Engineer: The site has a phenylalanine on one of its helices, flanked by alanine, glutamine and valine. Here is the protein it belongs to, with the minibinder we start from.

Target, a tetratricopeptide repeat protein from Vibrionales, possibly a single domain of it: MDLQQCWTHYLKAEQLLEQGHWPEAHYLYELVLSHLPSHLQDALMDNETKPCQFSCLVTGLRDAAVSQSEILNKMGQHQRAFDLLNQTYAQLQFVSIESFDLVQATQHVIQNQCEDLLRHMGAFCSAQRSAQWMLEFEHVQKAHHYFSTLKQYNSAMESSHTIN

Starting binder: MEVLFEAYREFARTSDPEELLELAARLVRAYAEDGDDDRYLRLAEKFLELVERLLDDEERRRR

Backbone model:
């Protein structure tokens, strides 16, 4: 499925969700989420990708993941909902620590989406009133700190000569 | 993708530099076995950078 078809499916899924047609929206979001991550990676590797195009991919991926997660929660599939948010978070953070110029140009957008995913995971885990879910969230918070450390390290390395 | 996410899950649960080195070694082995996904090597390098940072911060805090 090409990127134009992904956006078409995304827009239709959004409309269906607003109309309360969750099974149909779920199906379309599944298709989007199975292809959009590869398009994000292809765009990252393409020298012609513009920051606005990359920002749209990042934002669209987060939007689809959040909407699908909400549907999964309404269907009682809480673990799948959390895993989807966590997988999307990890994917965006792995992108955020790459050394590409495109990443630097869009870092604010990537970080905003990662922080939003973190907030969704935190709200979910807190709502469960479960020690196990709070431990899962603590793990994600630790990962968030490590990614922030890596981004500060990369910035420092680029400002001064690489010693490695 | 499954290997990368599993590495993330283990990385999220550890703060021990030795465990991060083991994760980096596993990513290098996965790259050698798969051969097509440079993301394994790039992530392994980031884990090594994190270990270096954590050890440097630990030494500075002892002073």
């Amino acid at each position: 499925m090409d990127l134009q078809q992904c956006w078409t499916h995304y827009l239709k899924a959004e409309q269906l969700l607003e109309q309360g047609h969750w099974p149909e929206a779920h199906y379309l979001y599944e298709l989007v989420l199975s292809h959009l991550p590869s398009h994000l990676q292809d765009a990252l590797m393409d020298n012609e990708t513009k920051p606005c195009q990359f920002s749209c991919l990042v934002t669209g991926l987060r939007d689809a993941a959040v909407s699908q997660s909400e549907i999964l929660n309404k269907m009682g599939q809480h673990q799948r909902a959390f895993d989807l948010l966590n997988q999307t978070y990890a994917q965006l953070q792995f992108v955020s620590i790459e050394s590409f110029d495109l990443v630097q140009a869009t870092q604010h957008v990537i970080q905003n989406q990662c922080e939003d995913l973190l907030r969704h995971m935190g709200a979910f885990c807190s709502a469960q009133r479960s020690a196990q879910w709070m431990l899962e969230f603590e793990h994600v918070q630790k990962a968030h700190h490590y990614f922030s450390t890596l981004k500060q390290y990369n910035s420092a390395m680029e400002s001064s000569h690489t010693i490695n | 993708m499954e290997v990368l996410f599993e590495a993330y899950r283990e990385f999220a649960r550890t703060s021990d530099p030795e465990e991060l080195l083991e994760l980096a070694a596993r990513l290098v082995r996965a790259y050698a076995e798969d051969g097509d996904d440079d993301r394994y090597l790039r992530l392994a390098e980031k884990f090594l950078e994190l270990v270096e940072r954590l050890l440097d911060d630990e030494e500075r805090r002892r002073r």

Analyst: That is target F94, on a largely helical surface that the binder meets mainly with its first and third helices. All structures and outcomes here come from a prediction model, and real binding may differ.

Engineer: What does Y8D + L43H + L54T do to the binder?

Analyst: It is predicted to impair binding. Y8, in helix 1, normally hydrogen-bonds to target N86 and lies against Y89, A90, F94, A143 and F147. In helix 3, L43 rests on target F94 and L54 grazes Y146. The variant has no reliable placement, perhaps because all three substitutions remove hydrophobic surface. The starting design remains the current lead.

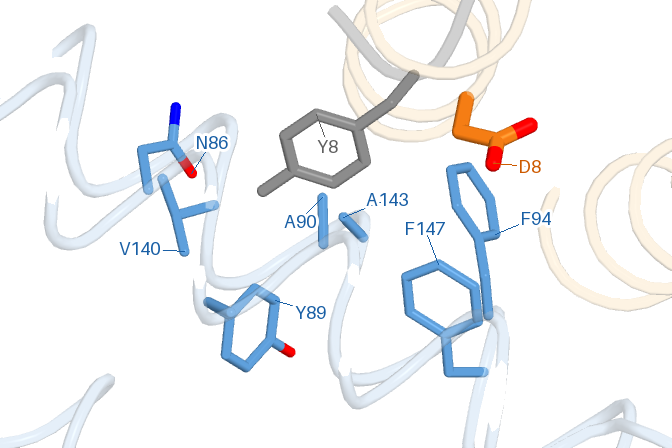
Y8D laid onto the earlier pose near target N86, F94 and F147, with the old side chain gray, the new one orange and target residues blue. The close-ups each come from a single predicted structure, whose polar contacts are dashed; only those that persist from model to model count as bonds in the text.

Engineer: How about A12G + T14A?

Analyst: The modelled interaction gets stronger, and this becomes the current lead. A12 sat against target H139, whereas glycine only brushes that area. In the following loop, position 14 keeps its backbone hydrogen bond to target Y146 and adds one to K142. Smaller side chains may let the backbone settle closer, though either mutation could be responsible.

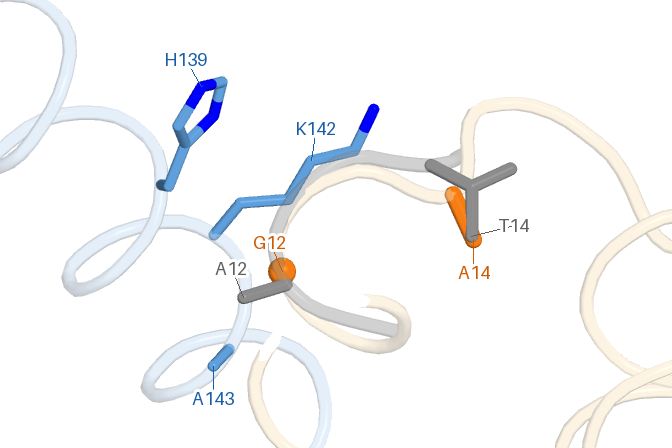
A12G + T14A beside target H139, K142 and A143.

Engineer: And R39N, in helix 3?

Analyst: That is predicted to be harmful, so it is dropped. Arginine lay against target Q41, while asparagine hardly reaches Q41, D42 or M45. Binder K46 also loses its contacts with target I97, S99 and L150. Position 39 seems to need more reach than asparagine offers.

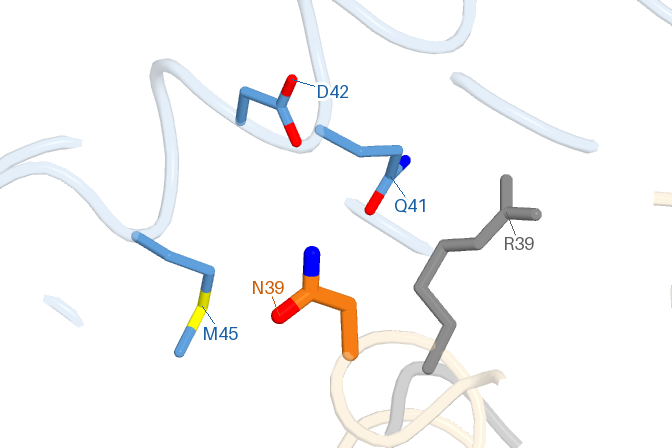
R39N near target Q41, D42 and M45, with the old binder laid onto the new pose.

Engineer: What comes of Y8F + R13I + L54F?

Analyst: The modelled interaction gets much weaker, and the lead stays. Phenylalanine lacks the hydroxyl that Y8 offers target N86, isoleucine cannot replace the salt bridge from R13 to target E136, and position 54 gains bulk beside target Y146. With no dependable pose, I cannot say which matters most.

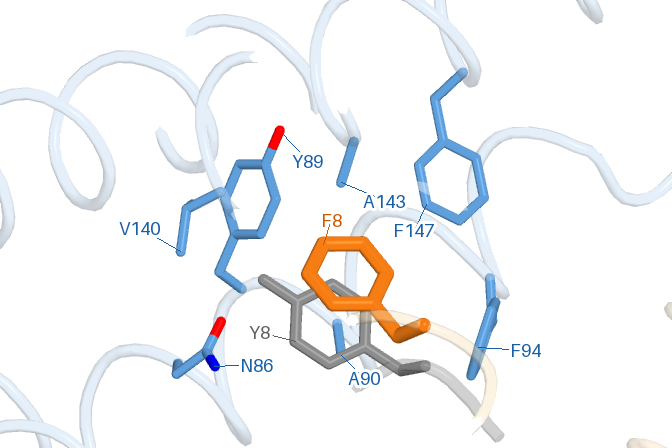
Y8F among target N86, Y89, A90, F94 and F147.

Engineer: Where does F5E + S15G leave us?

Analyst: With the same lead, as it is predicted to impair binding severely. F5 in helix 1 covered target N86, Q87 and A90, while loop residue S15 skimmed K142 and Y146. The model cannot place this variant with confidence. Trading a ring for a charge near target D83 may be costly, and glycine may loosen the loop.

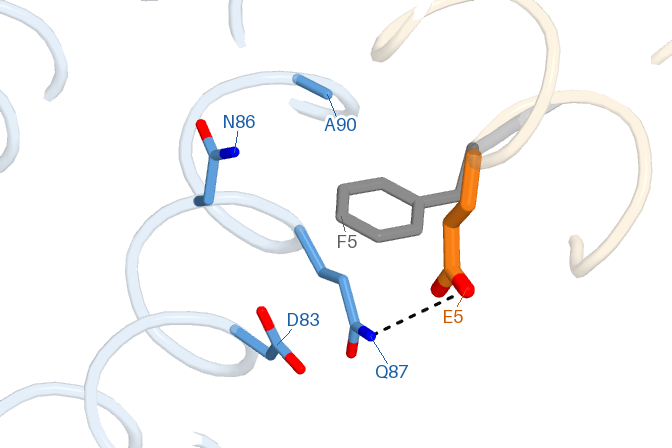
F5E next to target D83, N86, Q87 and A90.

Engineer: What about R13M + R39K?

Analyst: The pair is predicted to be harmful and is not kept. Methionine still leans on target H139 but cannot form the salt bridge to E136. Lysine preserves the charge at 39, yet loses arginine's contact with target Q41. Either loss could contribute.

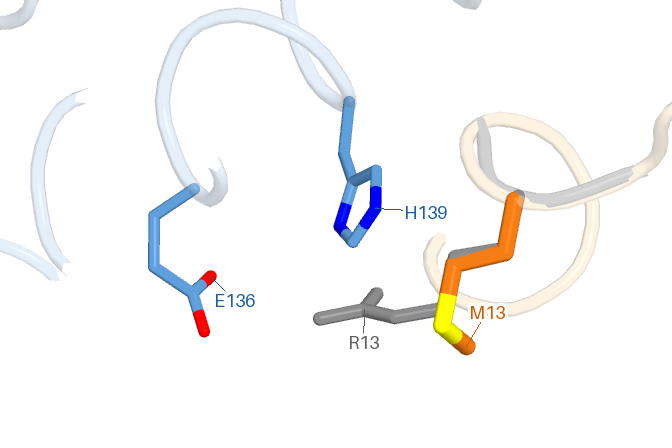
R13M with target E136 and H139.

Engineer: How does F47R fare?

Analyst: The modelled interaction gets far weaker, so we keep phenylalanine. From helix 3 it meets target F94, ring against ring, whereas the arginine variant finds no convincing pose. As a lone mutation, it suggests that this greasy patch tolerates a charge poorly.

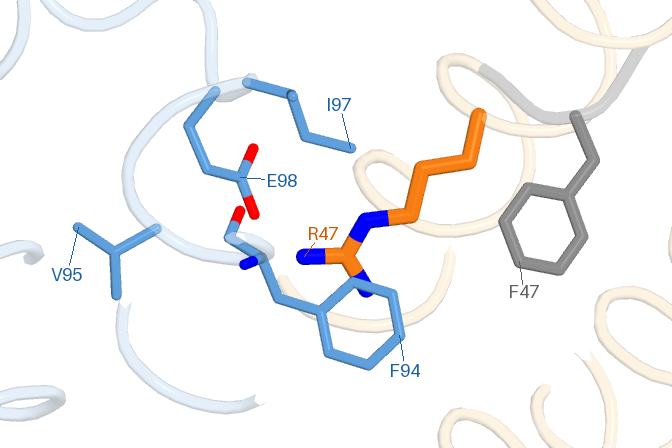
F47R laid onto the earlier pose beside target F94, V95, I97 and E98.

Engineer: And R42K + E49T, also in helix 3?

Analyst: They are predicted to be harmless but no real help, and the lead is unchanged. R42 formed a salt bridge with target E98 and touched F100, while E49 grazed L150. Neither replacement holds a steady contact. Gains elsewhere, including binder L4 against target F94, may compensate.

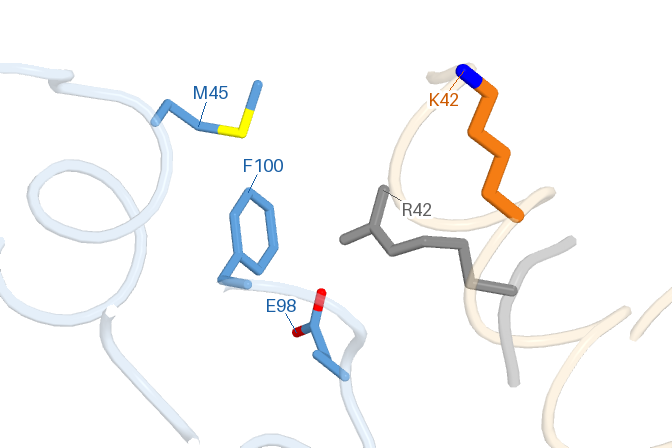
R42K near target M45, E98 and F100.

Engineer: What happens with F5D + L50Y?

Analyst: This is predicted to impair binding greatly and is discarded. No trustworthy pose emerges. Aspartate removes the ring over target N86, Q87 and A90, and tyrosine may crowd the place where L50, in helix 3, fits against target Y146, T149 and L150. Their effects cannot be separated.

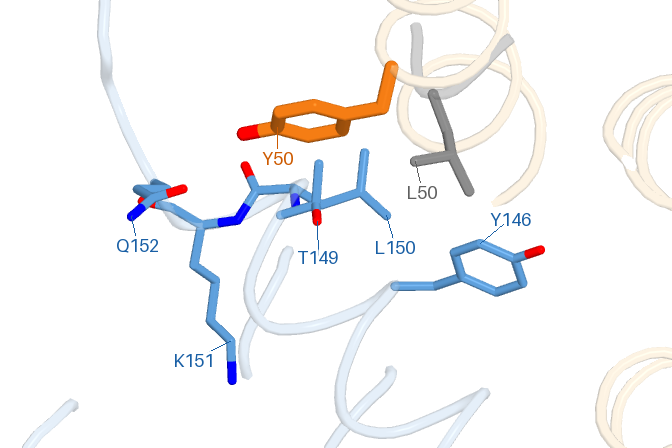
L50Y laid onto the earlier pose near target Y146, T149 and L150.

Engineer: What does G12V do?

Analyst: The modelled interaction gets weaker, so glycine stays. Valine makes fuller contact with target H139, but binder Y8 loses target A143 and binder A14 loses its backbone bond to Y146. I infer that the branched side chain props the helix away, so a local gain costs contacts on either side.

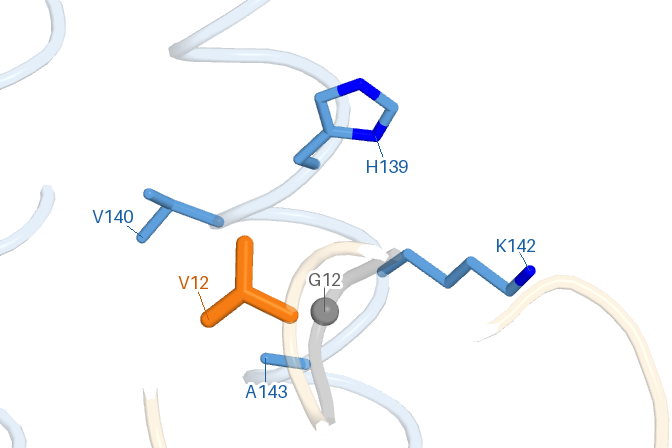
G12V facing target H139, V140, K142 and A143.

Engineer: How about F5Y + R53A?

Analyst: That is predicted to be helpful, giving a new current lead. Tyrosine stays against target N86 and Q87, lets go of A90 and adds a hydrogen bond to N86. In helix 3, position 53 shifts from target T149 to Y153. A ring with a hydroxyl plausibly suits the polar neighbours of position 5, but alanine may share the credit.

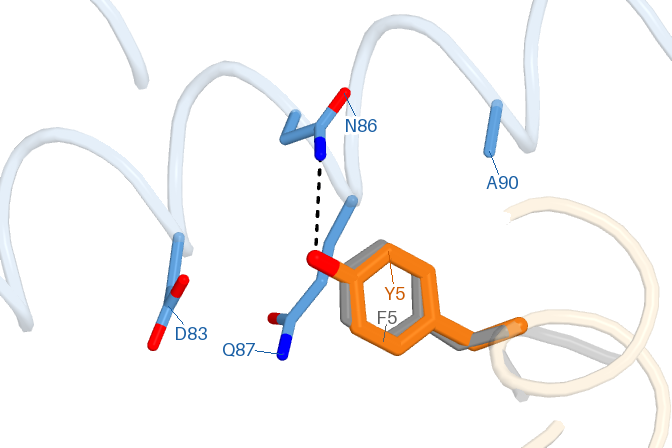
F5Y beside target D83, N86, Q87 and A90.

Engineer: And E2S + F11A + R39Y?

Analyst: These are predicted to improve binding, and all are carried forward. Position 2 has no stable contact either way. F11 in helix 1 lay against target A143, Y146 and F147, which alanine only brushes. Y39 extends from target Q41 to L44 and M45, a hydrophobic surface that suits a ring. Binder Y5 gains a hydrogen bond to target D83, and Y8 switches its own from target N86 to Q93. The binder may be reseating itself, with no single mutation clearly responsible.

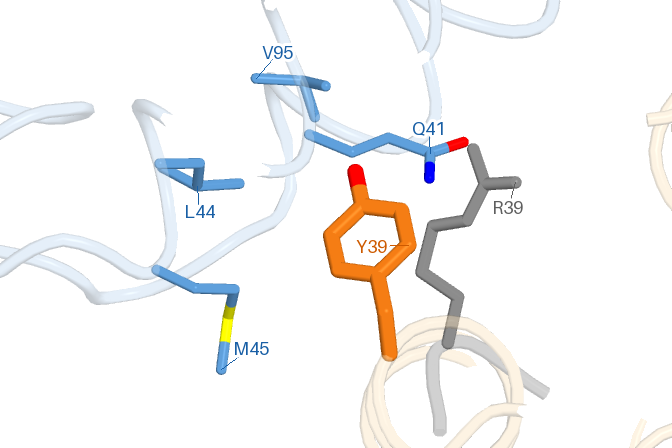
R39Y near target Q41, L44, M45 and V95, with the old binder laid onto the new pose.

Engineer: What follows from Y8R + R9S + Y40F?

Analyst: The modelled interaction gets much weaker, and the lead holds. Arginine brings a charge into the mostly hydrophobic pocket of Y8. Serine gives up the salt bridge from R9, in helix 1, to target E136. Phenylalanine lacks the hydroxyl of binder Y40, in helix 3, which hydrogen-bonded to target Q41. The pose is too uncertain to divide the blame.

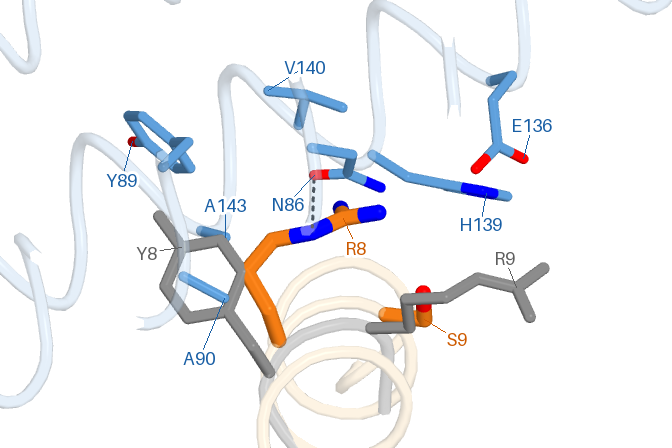
Y8R + R9S near target N86, Y89, A90, E136 and H139.

Engineer: What about G12R + D16S?

Analyst: They are predicted to be very harmful and are left out. R12 contacts target H139 and A143 and forms a salt bridge to E136, but binder R9 loses its own bridge there and Y5 loses target D83. Loop position 16 stops brushing target Y146. As with valine, bulk at 12 may displace its neighbours, although D16S could contribute.

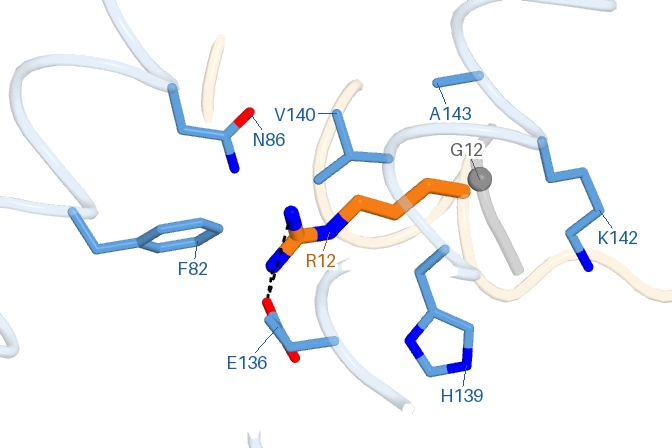
G12R among target E136, H139, K142 and A143.

Engineer: How does Y8S + K46R turn out?

Analyst: It is predicted to impair binding sharply, so the lead stands. Serine is too short to span target Y89, F94 and F147 as Y8 does. K46, in helix 3, touched target E98 and hydrogen-bonded to N154. Without a credible pose, arginine's effect is unknown, though I suspect the lost ring.

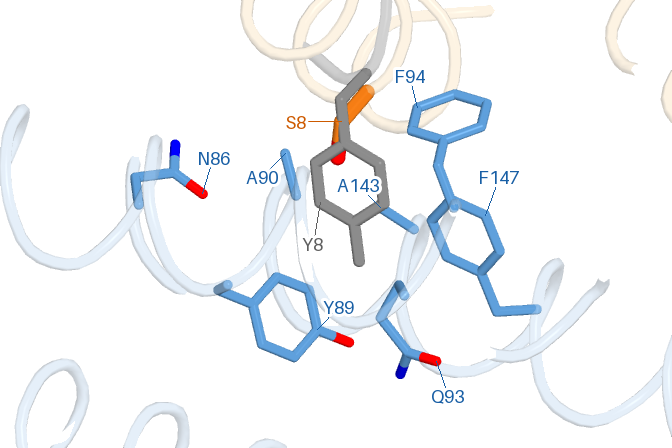
Y8S with target Y89, A90, Q93, F94 and F147.

Engineer: And P17F, at the start of helix 2?

Analyst: The modelled interaction gets stronger, making this the current lead. Proline just grazed target Y146, while phenylalanine lies against Y146, T149 and L150. The backbones of binder D16 and A53 gain hydrogen bonds to target Y146 and Y153, respectively. Covering this hydrophobic patch apparently outweighs the contacts that binder Y39 and Y40 lose with target L44 and Q41.

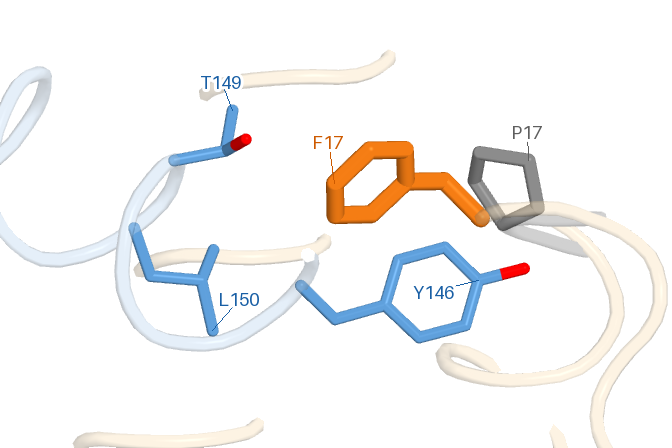
P17F beside target Y146, T149 and L150.

Engineer: What does Y39N + Y40Q do?

Analyst: It is predicted to be strongly harmful, and both tyrosines stay. N39 keeps target M45 but loses Q41, and Q40 gives up the light touch that binder Y40 had there. Farther off, binder Y5 loses target D83 and Y8 loses Q93. The rings may help set the angle of the whole binder.

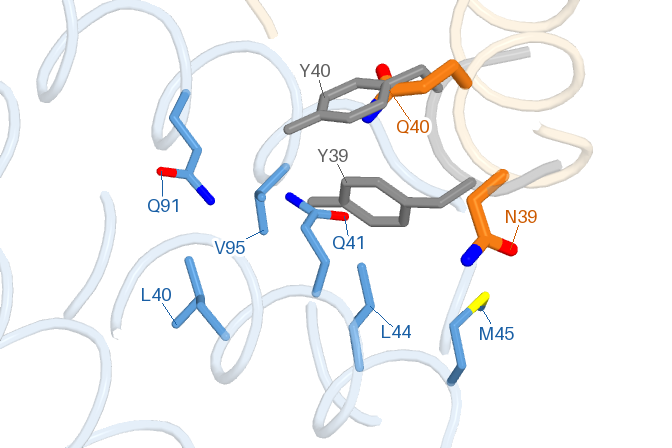
Y39N + Y40Q near target Q41, L44, M45 and V95.

Engineer: And Y8S + Y39N?

Analyst: The modelled interaction gets far weaker, and neither is kept. S8 retains only target A90 from the broad pocket that tyrosine filled. N39 hydrogen-bonds to target D42 but leaves Q41 and M45. That bond seems a poor exchange for so much lost surface.

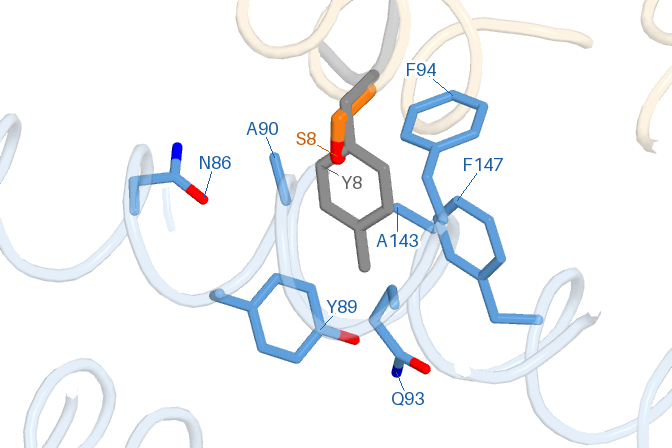
Y8S in the pocket of target Y89, A90, Q93, F94 and F147.

Engineer: Which design comes out best overall?

Analyst: The one carrying E2S + F5Y + F11A + A12G + T14A + P17F + R39Y + R53A. It is predicted to bind far better than the start, with a confidently modelled interface.

Its sequence is: MSVLYEAYREAGRASDFEELLELAARLVRAYAEDGDDDYYLRLAEKFLELVEALLDDEERRRR

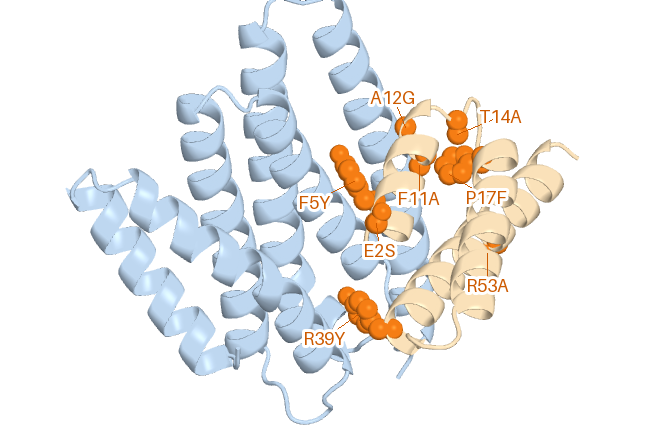
The final complex, with the target pale blue, the binder pale orange and side chains that differ from the start as orange spheres.

Engineer: So what does this target want from a binder?

Analyst: The predictions favor hydrophobic coverage around target F94, F147 and L150, supplied by binder Y8, L43, F47 and L50. Every variant replacing Y8 fares worse, although each carries other mutations. They also favor phenylalanine at 17 against target Y146, tyrosine at 5 by D83 and N86, and tyrosine at 39 over Q41 and M45.

Around the rim, binder R9 and R13 pair with target E136, while the salt bridge from R42 appears dispensable. A tiny residue at 12 seems to let the following loop hydrogen-bond through its backbone to target K142 and Y146. The predictions argue against bulk at 12, arginine at 47 and asparagine at 39, and, less directly, against acids at 5 and short or charged side chains at 8.